# Design review: a minibinder for the Corallococcus DUF4129 domain-containing protein

The target is a DUF4129 domain-containing protein from Corallococcus.

Target sequence: MLAGWVVGYWVGGLPSFFVGRYLNNDLRRADPASLRQRLKAEYYISHLILAELGRRGEDLARYEEPILQLLRSESGDQRRHGWASLRYFYPTRAEALADYKHEASAEECRRQVEEVLTRSAG

Starting binder sequence: SVKTLDDFVKLVEDYLKDNGDLSDDAKKFFRDLISDAKNFFAQNNLSELQQQDTLKAVVLIFRRKVEEVQ

Here is the predicted structure of the unmutated complex.
Amino acid sequence: MLAGWVVGYWVGGLPSFFVGRYLNNDLRRADPASLRQRLKAEYYISHLILAELGRRGEDLARYEEPILQLLRSESGDQRRHGWASLRYFYPTRAEALADYKHEASAEECRRQVEEVLTRSAG
Amino acid sequence: SVKTLDDFVKLVEDYLKDNGDLSDDAKKFFRDLISDAKNFFAQNNLSELQQQDTLKAVVLIFRRKVEEVQ
């Protein structure tokens, strides 16, 4: 198998293989409001959800907030998956969060995200 | 709670046993899911984190299909 066979899904990539193979029609039929809510509820496939929204030509900036909420989660698993999706789909925001460590405490993760969002709002 | 591949396989097999009236297409879906999960674990050197991510994904697939066929 060539090294390139895993391109496009790397951080949450193994889950995307199964979801892409088995849930493709469900994602393609869901409306954008449903997909937006599922970014948090089904956080471990958030990259597939964002990929589908992008495939439809949606402006992905409108879907960033749920991913930022994952970065602030009490759940380290949610922070890990949110970080993977942010890095892939929102690289400019990820550069602003260059010091973010999803493995850090929930309090530190929240502080870092809120600091960046406060600078962006001002 | 599904913590291992064996837990997942048992979950799906028990569902198939308890629901013998499922359509042929539904039964094939669940059998294919088991086969794909087993092959994926056997053919890849998955880290513990990768194993847990994979198990979450296949459980989601299972639950959404169960909701569809009920």
């Amino acid at each position: 198998m060539l090294a390139g066979w895993v391109v496009g899904y790397w951080v949450g990539g193994l889950p995307s293989f199964f979801v892409g193979r088995y849930l493709n029609n469900d994602l393609r039929r869901a409306d954008p409001a449903s997909l937006r809510q599922r970014l948090k509820a089904e956080y471990y496939i958030s990259h597939l959800i964002l990929a589908e929204l992008g495939r439809r030509g949606e402006d992905l900036a409108r879907y960033e907030e749920p991913i930022l909420q994952l970065l602030r989660s009490e759940s380290g698993d949610q922070r890990r998956h949110g970080w993977a999706s942010l890095r892939y789909f929102y690289p400019t925001r990820a550069e602003a969060l260059a010091d973010y460590k999803h493995e850090a405490s929930a309090e530190e993760c929240r502080r870092q995200v809120e600091e960046v969002l406060t600078r962006s709002a001002g | 709670s599904v913590k291992t591949l064996d837990d997942f396989v048992k979950l799906v097999e028990d569902y198939l046993k308890d629901n013998g009236d499922l359509s042929d297409d539904a039964k094939k879906f669940f059998r294919d899911l088991i086969s794909d999960a087993k092959n994926f674990f056997a053919q890849n050197n998955l880290s513990e984190l990768q194993q847990q991510d994979t198990l979450k994904a296949v459980v989601l697939i299972f639950r959404r299909k169960v909701e569809e066929v009920q």

Every structure and every effect on binding described here is a computed prediction, and none is a measurement.

## The contacts around target Phe18 and Tyr22

Round 1 applies L46M+I61Y to the starting design, the first parent, and predicted binding worsens. Binder Ile61, on helix 3, lies against target Phe18, Tyr22 and Leu23. Tyrosine keeps the last two but trades Phe18 for Asp26, and the binder shifts, which suggests that the ring fits this hydrophobic patch poorly. The binder's loop residue Met46 only grazes target Pro15, though a share in the loss cannot be excluded.

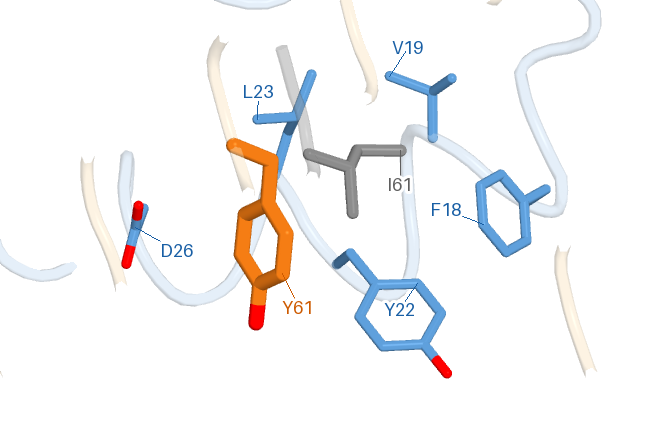
I61Y, with the old side chain in gray, the new one in orange, and target Phe18, Val19, Tyr22, Leu23 and Asp26 in blue. In every panel, a dashed line is a polar contact in that particular model; the text goes by what most predictions agree on, which may be fewer bonds.

With L33M+D36V in round 2, the binder's modelled hold on the target loosens. In the parent, Leu33 and Asp36 of helix 2 both rest against target Tyr22, and Asp36 also forms a hydrogen bond with it. A valine side chain cannot make that bond, a plausible cost, but the variant has no reliable placement from which to read new contacts.

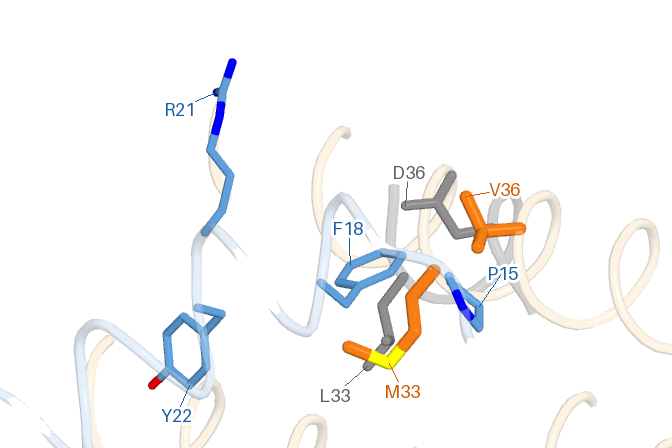
L33M+D36V beside target Pro15, Phe18, Arg21 and Tyr22.

The computed binding call for K56N+I61E in round 3 is a large loss. Binder Lys56 lies along target Tyr44 and forms a salt bridge with Asp77, which neutral asparagine cannot replace. Glutamate at binder position 61 brings a charge to a position that faced hydrophobic side chains. Either swap could explain why no dependable complex emerges.

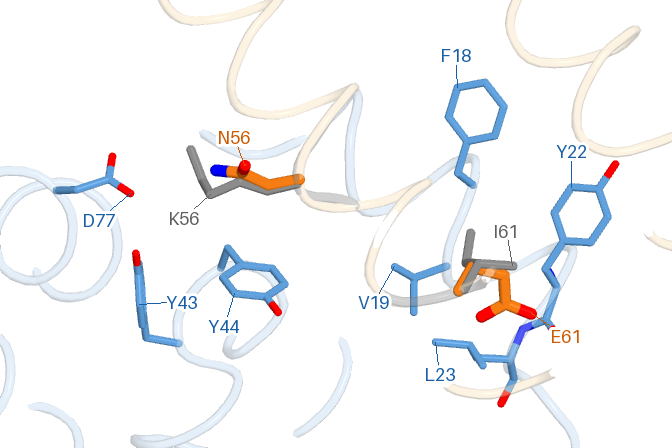
K56N+I61E laid onto the parent's pose, with target Phe18, Tyr22, Leu23, Tyr44 and Asp77.

If round 4's D32E+L49I is tested, it is expected to come out about level with the parent. Binder Glu32 keeps the backbone hydrogen bond to target Tyr22, while Ile49 only brushes target Arg80, where leucine made fuller contact. The pair appears tolerated, but neither swap is carried forward from this round.

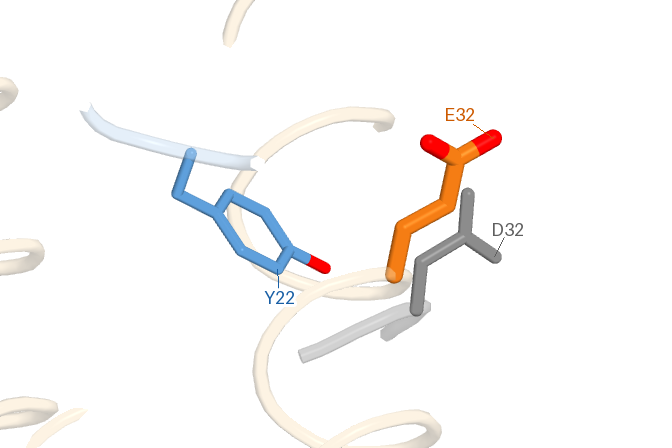
D32E next to target Tyr22.

Benchmarked against the parent, round 5's D32E+T54Q ranks higher for predicted binding. On helix 3, Gln54 meets target Pro15, whereas threonine met Phe18. Binder Glu32 now has only a faint contact with target Tyr22. Because D32E also appears in the neutral round 4, glutamine is the likelier source of the gain, though it is never tried alone. Both swaps enter the new parent.

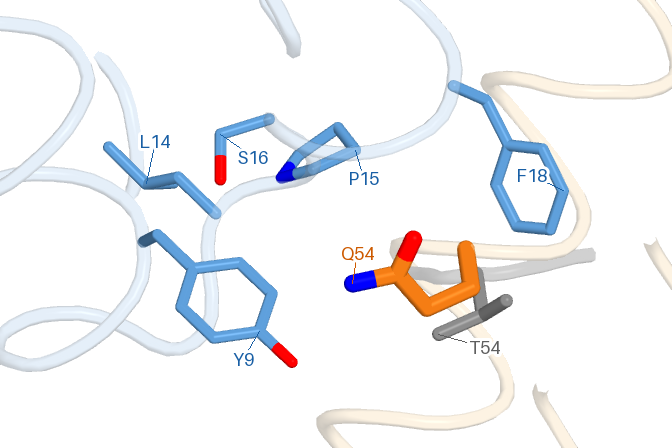
T54Q among target Tyr9, Leu14, Pro15, Ser16 and Phe18.

## Binder Asp36 and the face of helix 2

Round 6 brings D36W+N44I, and binding is predicted to worsen. The parent's Asp36 contacts target Phe18 and Tyr22, with a hydrogen bond to the latter. The much larger tryptophan lies against target Ser16 and Val19 instead, and the binder moves, separating its Leu33, Phe40 and Gln54 from their earlier partners. Binder loop position 44 makes no lasting contact with either side chain, so the tryptophan is the more probable cause.

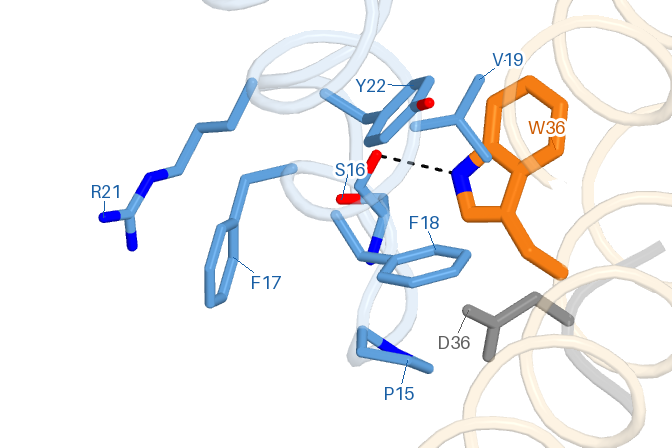
D36W with target Ser16, Phe18, Val19, Tyr22 and their neighbors.

With F29V+D36G in round 7, the predicted hold loosens sharply. Binder Phe29 and Asp36 both lean on target Tyr22 in the parent, and the swaps remove an aromatic ring and a hydrogen-bonding side chain together. Glycine may also destabilize helix 2. The variant's position on the target is too uncertain to check either idea.

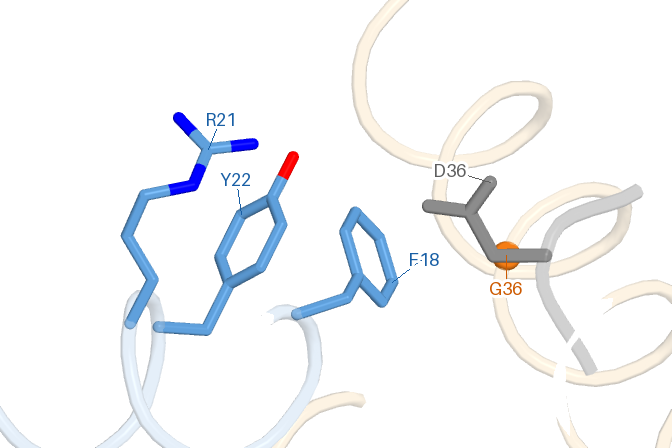
D36G opposite target Phe18, Arg21 and Tyr22.

For F29L+D36Y in round 8, the computed call is a large loss of binding. The same binder positions now receive bigger side chains than in round 7, yet again no trustworthy arrangement results. Hydrophobic bulk alone seems unable to replace the phenyl ring and short carboxylate that face target Tyr22 in the parent.

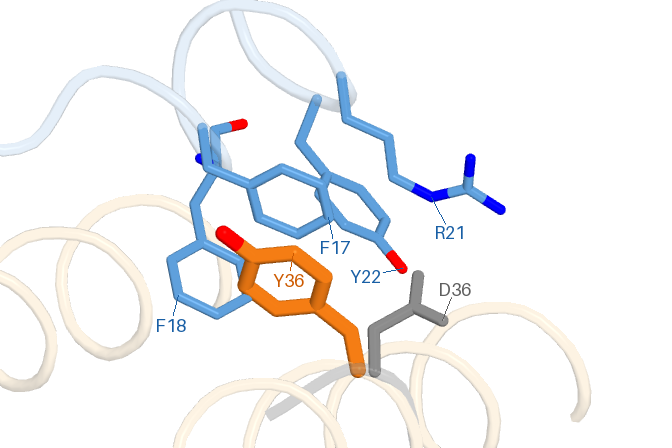
D36Y laid onto the parent's pose, near target Phe17, Phe18, Arg21 and Tyr22.

## Helix 3 and the surface around target Tyr44 and Ile45

Set against the parent, round 9's L60S+R64Y ranks far lower for predicted binding. Binder Leu60 sits among target Leu23, Glu42, Tyr44 and Ile45, and binder Arg64 forms a salt bridge with Glu42. Serine offers little nonpolar surface and tyrosine no positive charge. Those losses presumably outweigh any relief from repulsion near target Arg38, although the variant cannot be placed with confidence.

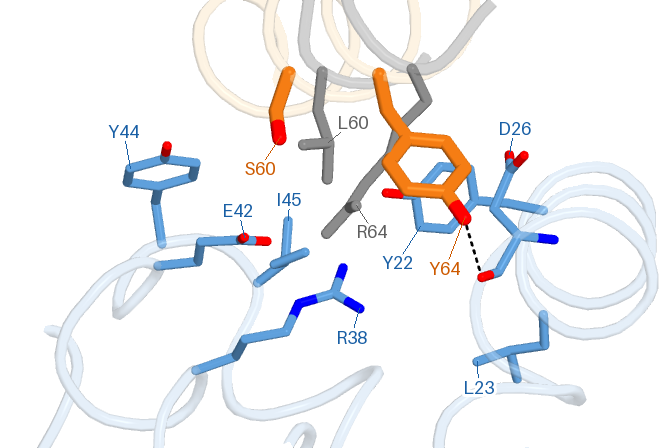
L60S+R64Y with target Leu23, Asp26, Arg38, Glu42, Tyr44 and Ile45.

Round 10's D36E+A57E is expected to finish behind the parent in a binding test. Binder Glu36 keeps the charge of aspartate but loses the hydrogen bond to target Tyr22 and only skims Phe18 and Val19. Binder Ala57 contacted target Pro15, while Glu57 makes glancing contacts with Tyr9, Leu14, Pro15, Tyr44 and Ile45 in a shifted complex. That largely nonpolar setting probably offers a carboxylate little compensation for shedding water.

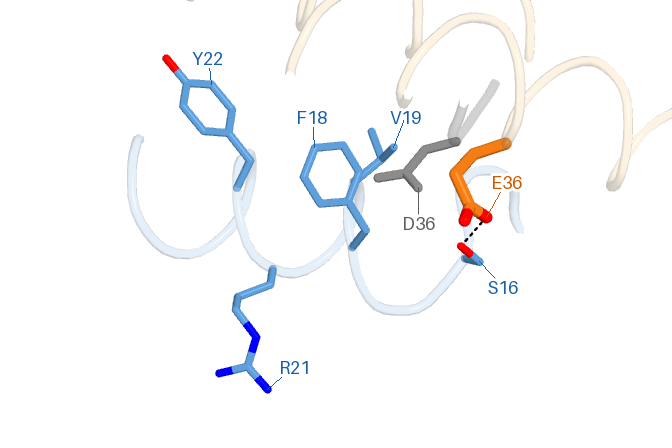
D36E near target Ser16, Phe18, Val19, Arg21 and Tyr22.

Round 11 brings L49E+A57I, and binding is predicted to improve. Binder Glu49 keeps leucine's contact with target Arg80 and adds a salt bridge. Binder Ile57 reaches target Leu14 and Ile45, plausibly filling hydrophobic space that alanine left open. Either swap or both may account for the gain.

The binder also settles differently: its Phe29 and Glu32 gain contact with target Phe18, and its Asp36 now hydrogen-bonds to target Ser16 in place of Tyr22. This variant becomes the parent.

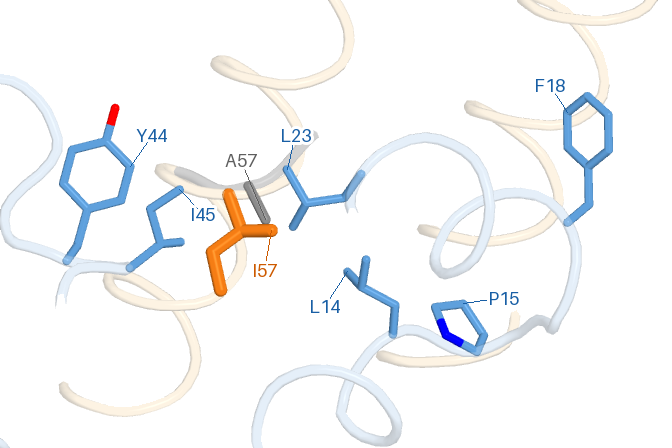
A57I among target Leu14, Pro15, Phe18, Leu23, Tyr44 and Ile45.

## The two helices, from target Phe18 to Asp77

With E32A+K56M in round 12, the modelled hold becomes much looser. Binder Met56 preserves the contact with target Tyr44 but cannot form lysine's salt bridge to Asp77. Binder Ala32 gives up target Phe18 and scarcely reaches Tyr22, and helix 2 rearranges its contacts. Nonpolar contact alone may be insufficient at position 56, but the shorter residue at 32 could also be responsible.

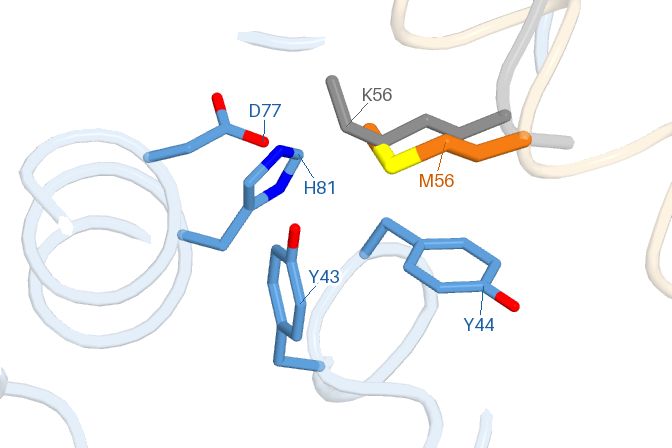
K56M beside target Tyr43, Tyr44, Asp77 and His81.

Compared with the parent, round 13's E32I+Q43N ranks higher for computed binding. Binder Ile32 meets target Phe18 as glutamate did, but a branched hydrocarbon is a more natural partner for the ring. Binder position 43, on helix 2, has no persistent target contact before or after. The contacts therefore point to Ile32 without isolating it, and both swaps pass into the new parent.

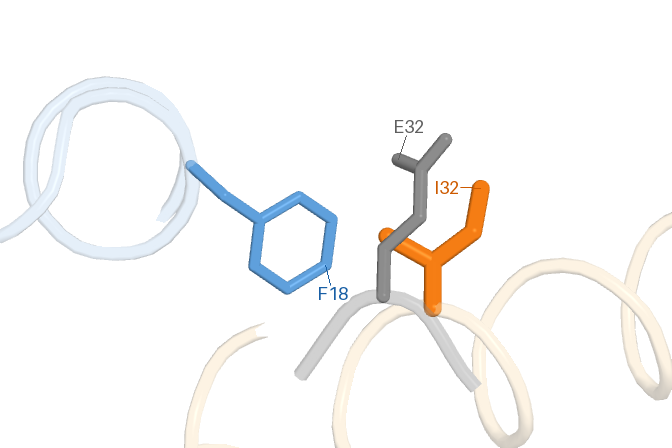
E32I next to target Phe18.

If round 14's K56I+I61L is tested, it is predicted to fall far behind the parent. Binder Lys56 lies against target Tyr43 and Tyr44 while pairing with Asp77, and isoleucine removes its charge. Leucine at binder position 61 stays hydrophobic but alters the shape presented to target Val19, Tyr22 and Leu23. No reliable complex is available, though the result fits the earlier losses involving Lys56.

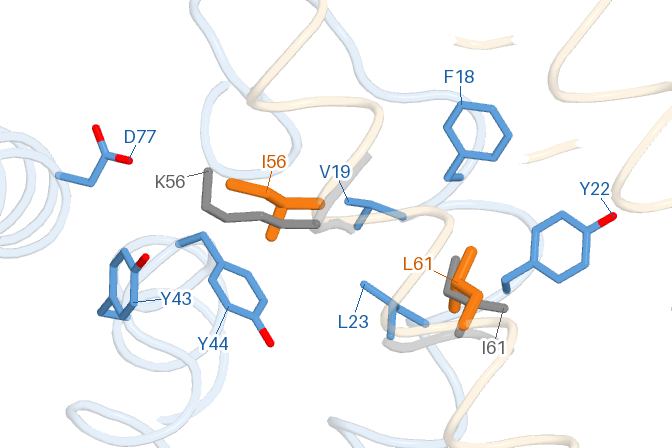
K56I+I61L with target Val19, Tyr22, Leu23, Tyr43, Tyr44 and Asp77.

Round 15 introduces F29L+F40W, and predicted binding worsens greatly. Binder Phe29 spans target Phe18 and Tyr22, whereas Leu29 holds no stable contact. Binder Trp40 keeps target Pro15 but loses Ser16. As the complex shifts, binder Ile32 and Leu33 leave target Phe18, and Asp36 returns its hydrogen bond to target Tyr22. The swaps appear to break up the hydrophobic cluster around Phe18.

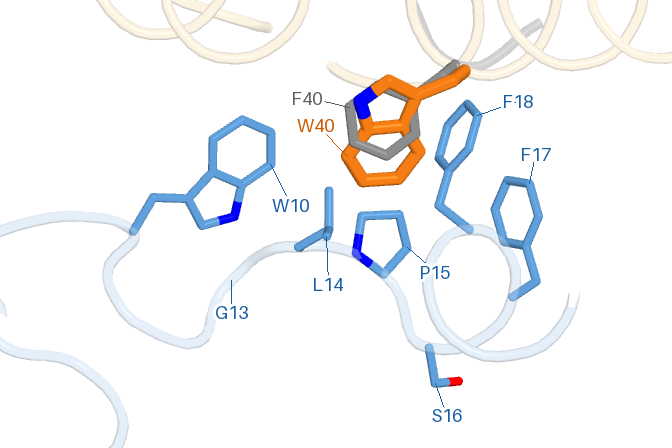
F40W near target Trp10 and the stretch from Gly13 to Phe18.

With Q54M+I61M in round 16, the computed hold on the target loosens. Binder Gln54 only brushes target Val19 in this parent, while Met54 contacts Phe18. Binder Met61 keeps the partners of isoleucine and also reaches Phe18. Meanwhile, binder Phe29, Ile32 and Leu33 all lose that ring, so the new helix 3 contacts may come at the expense of better ones on helix 2.

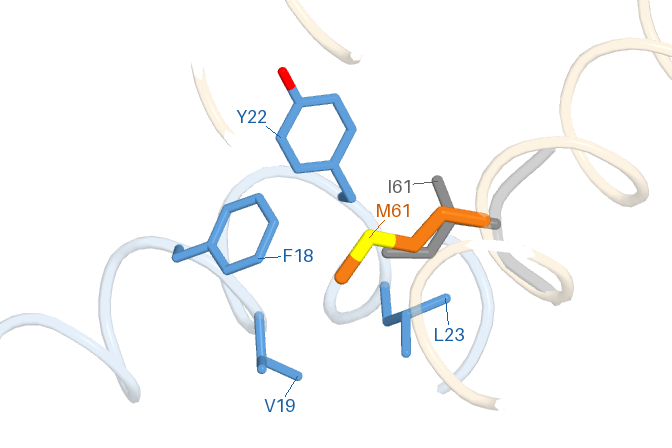
I61M against target Phe18, Val19, Tyr22 and Leu23.

## The polar residues along helix 3

The computed binding call for L60Y+E68K in round 17 is a large loss. Binder Tyr60 retains leucine's contacts, adds target Leu23, and hydrogen-bonds to target Asp26, Arg38 and Glu42. Binder Lys68 forms a salt bridge with Asp26, where glutamate only grazed target Tyr22. These local gains do not explain the result. The cost may lie in the accompanying shift, which again takes binder Phe29, Ile32 and Leu33 off target Phe18.

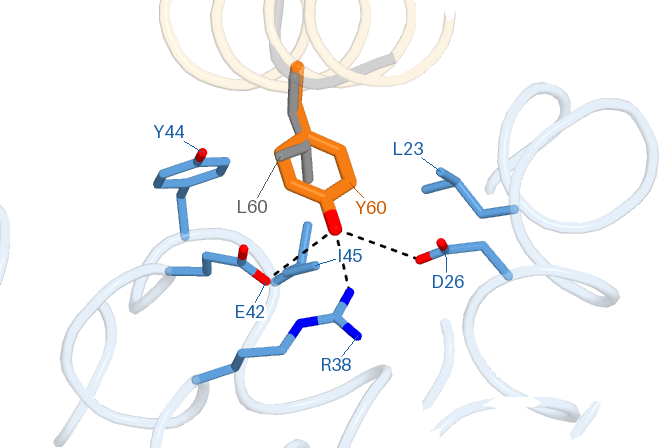
L60Y among target Leu23, Asp26, Arg38, Glu42, Tyr44 and Ile45.

Benchmarked against the parent, round 18's Q50E+R63E ranks lower for predicted binding. Binder Gln50 has only a marginal contact with target Gly12, and Glu50, Arg63 and Glu63 have no consistent partner, so direct contacts explain little. The added negative charge may act indirectly, since the binder shifts and its Leu33 and Asp36 lose target Phe18. The parent stays.

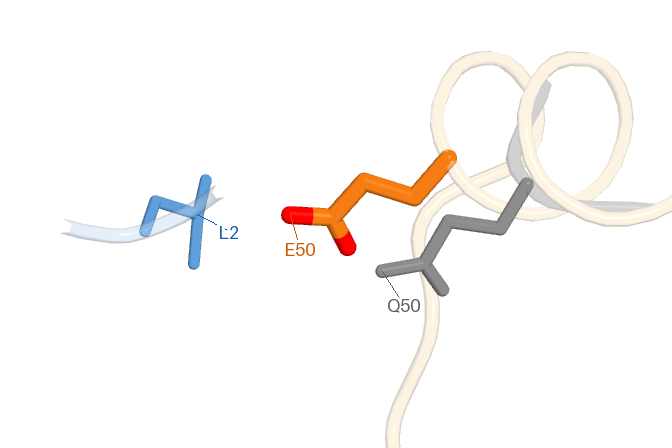
Q50E with target Leu2.

## The whole interface

The best design is the round 13 variant, which carries D32I+Q43N+L49E+T54Q+A57I relative to the start. It ranks far above the starting design for predicted binding, and its interface is modelled with confidence.

Final binder sequence: SVKTLDDFVKLVEDYLKDNGDLSDDAKKFFRILISDAKNFFANNNLSEEQQQDQLKIVVLIFRRKVEEVQ

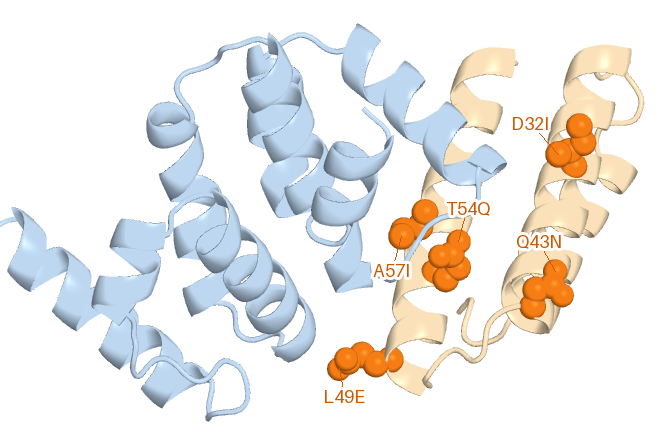
The final complex, with the target in pale blue, the binder in pale orange, and side chains that differ from the start as orange spheres.

On helix 2, the predictions favor a hydrophobic cluster of Phe29, Ile32 and Leu33 around target Phe18, with binder Phe40 against target Pro15 and Ser16. Binder position 36 is best left as aspartate, which hydrogen-bonds to Ser16. Variants with valine, tryptophan, glycine, tyrosine or even glutamate there all fare worse, though each carries a second swap.

On helix 3, they favor medium-sized aliphatic side chains: Ile57 against target Tyr9 and Ile45, Leu60 against target Glu42, Tyr44 and Ile45, and Ile61 against target Val19, Tyr22 and Leu23. Complementary charges flank this core. Binder Glu49 and Asp53 pair with target Arg80, binder Lys56 with target Asp77, and binder Arg64 with target Asp26. Binder Asp53 also hydrogen-bonds to target His81.

Within the limits of paired swaps, the predictions argue against removing the binder's Lys56 charge, shrinking Phe29, placing glutamate at 57 or 61, or placing tyrosine at 60 or 61. They favor keeping helix 2 seated around target Phe18 over adding local contacts that pull it away.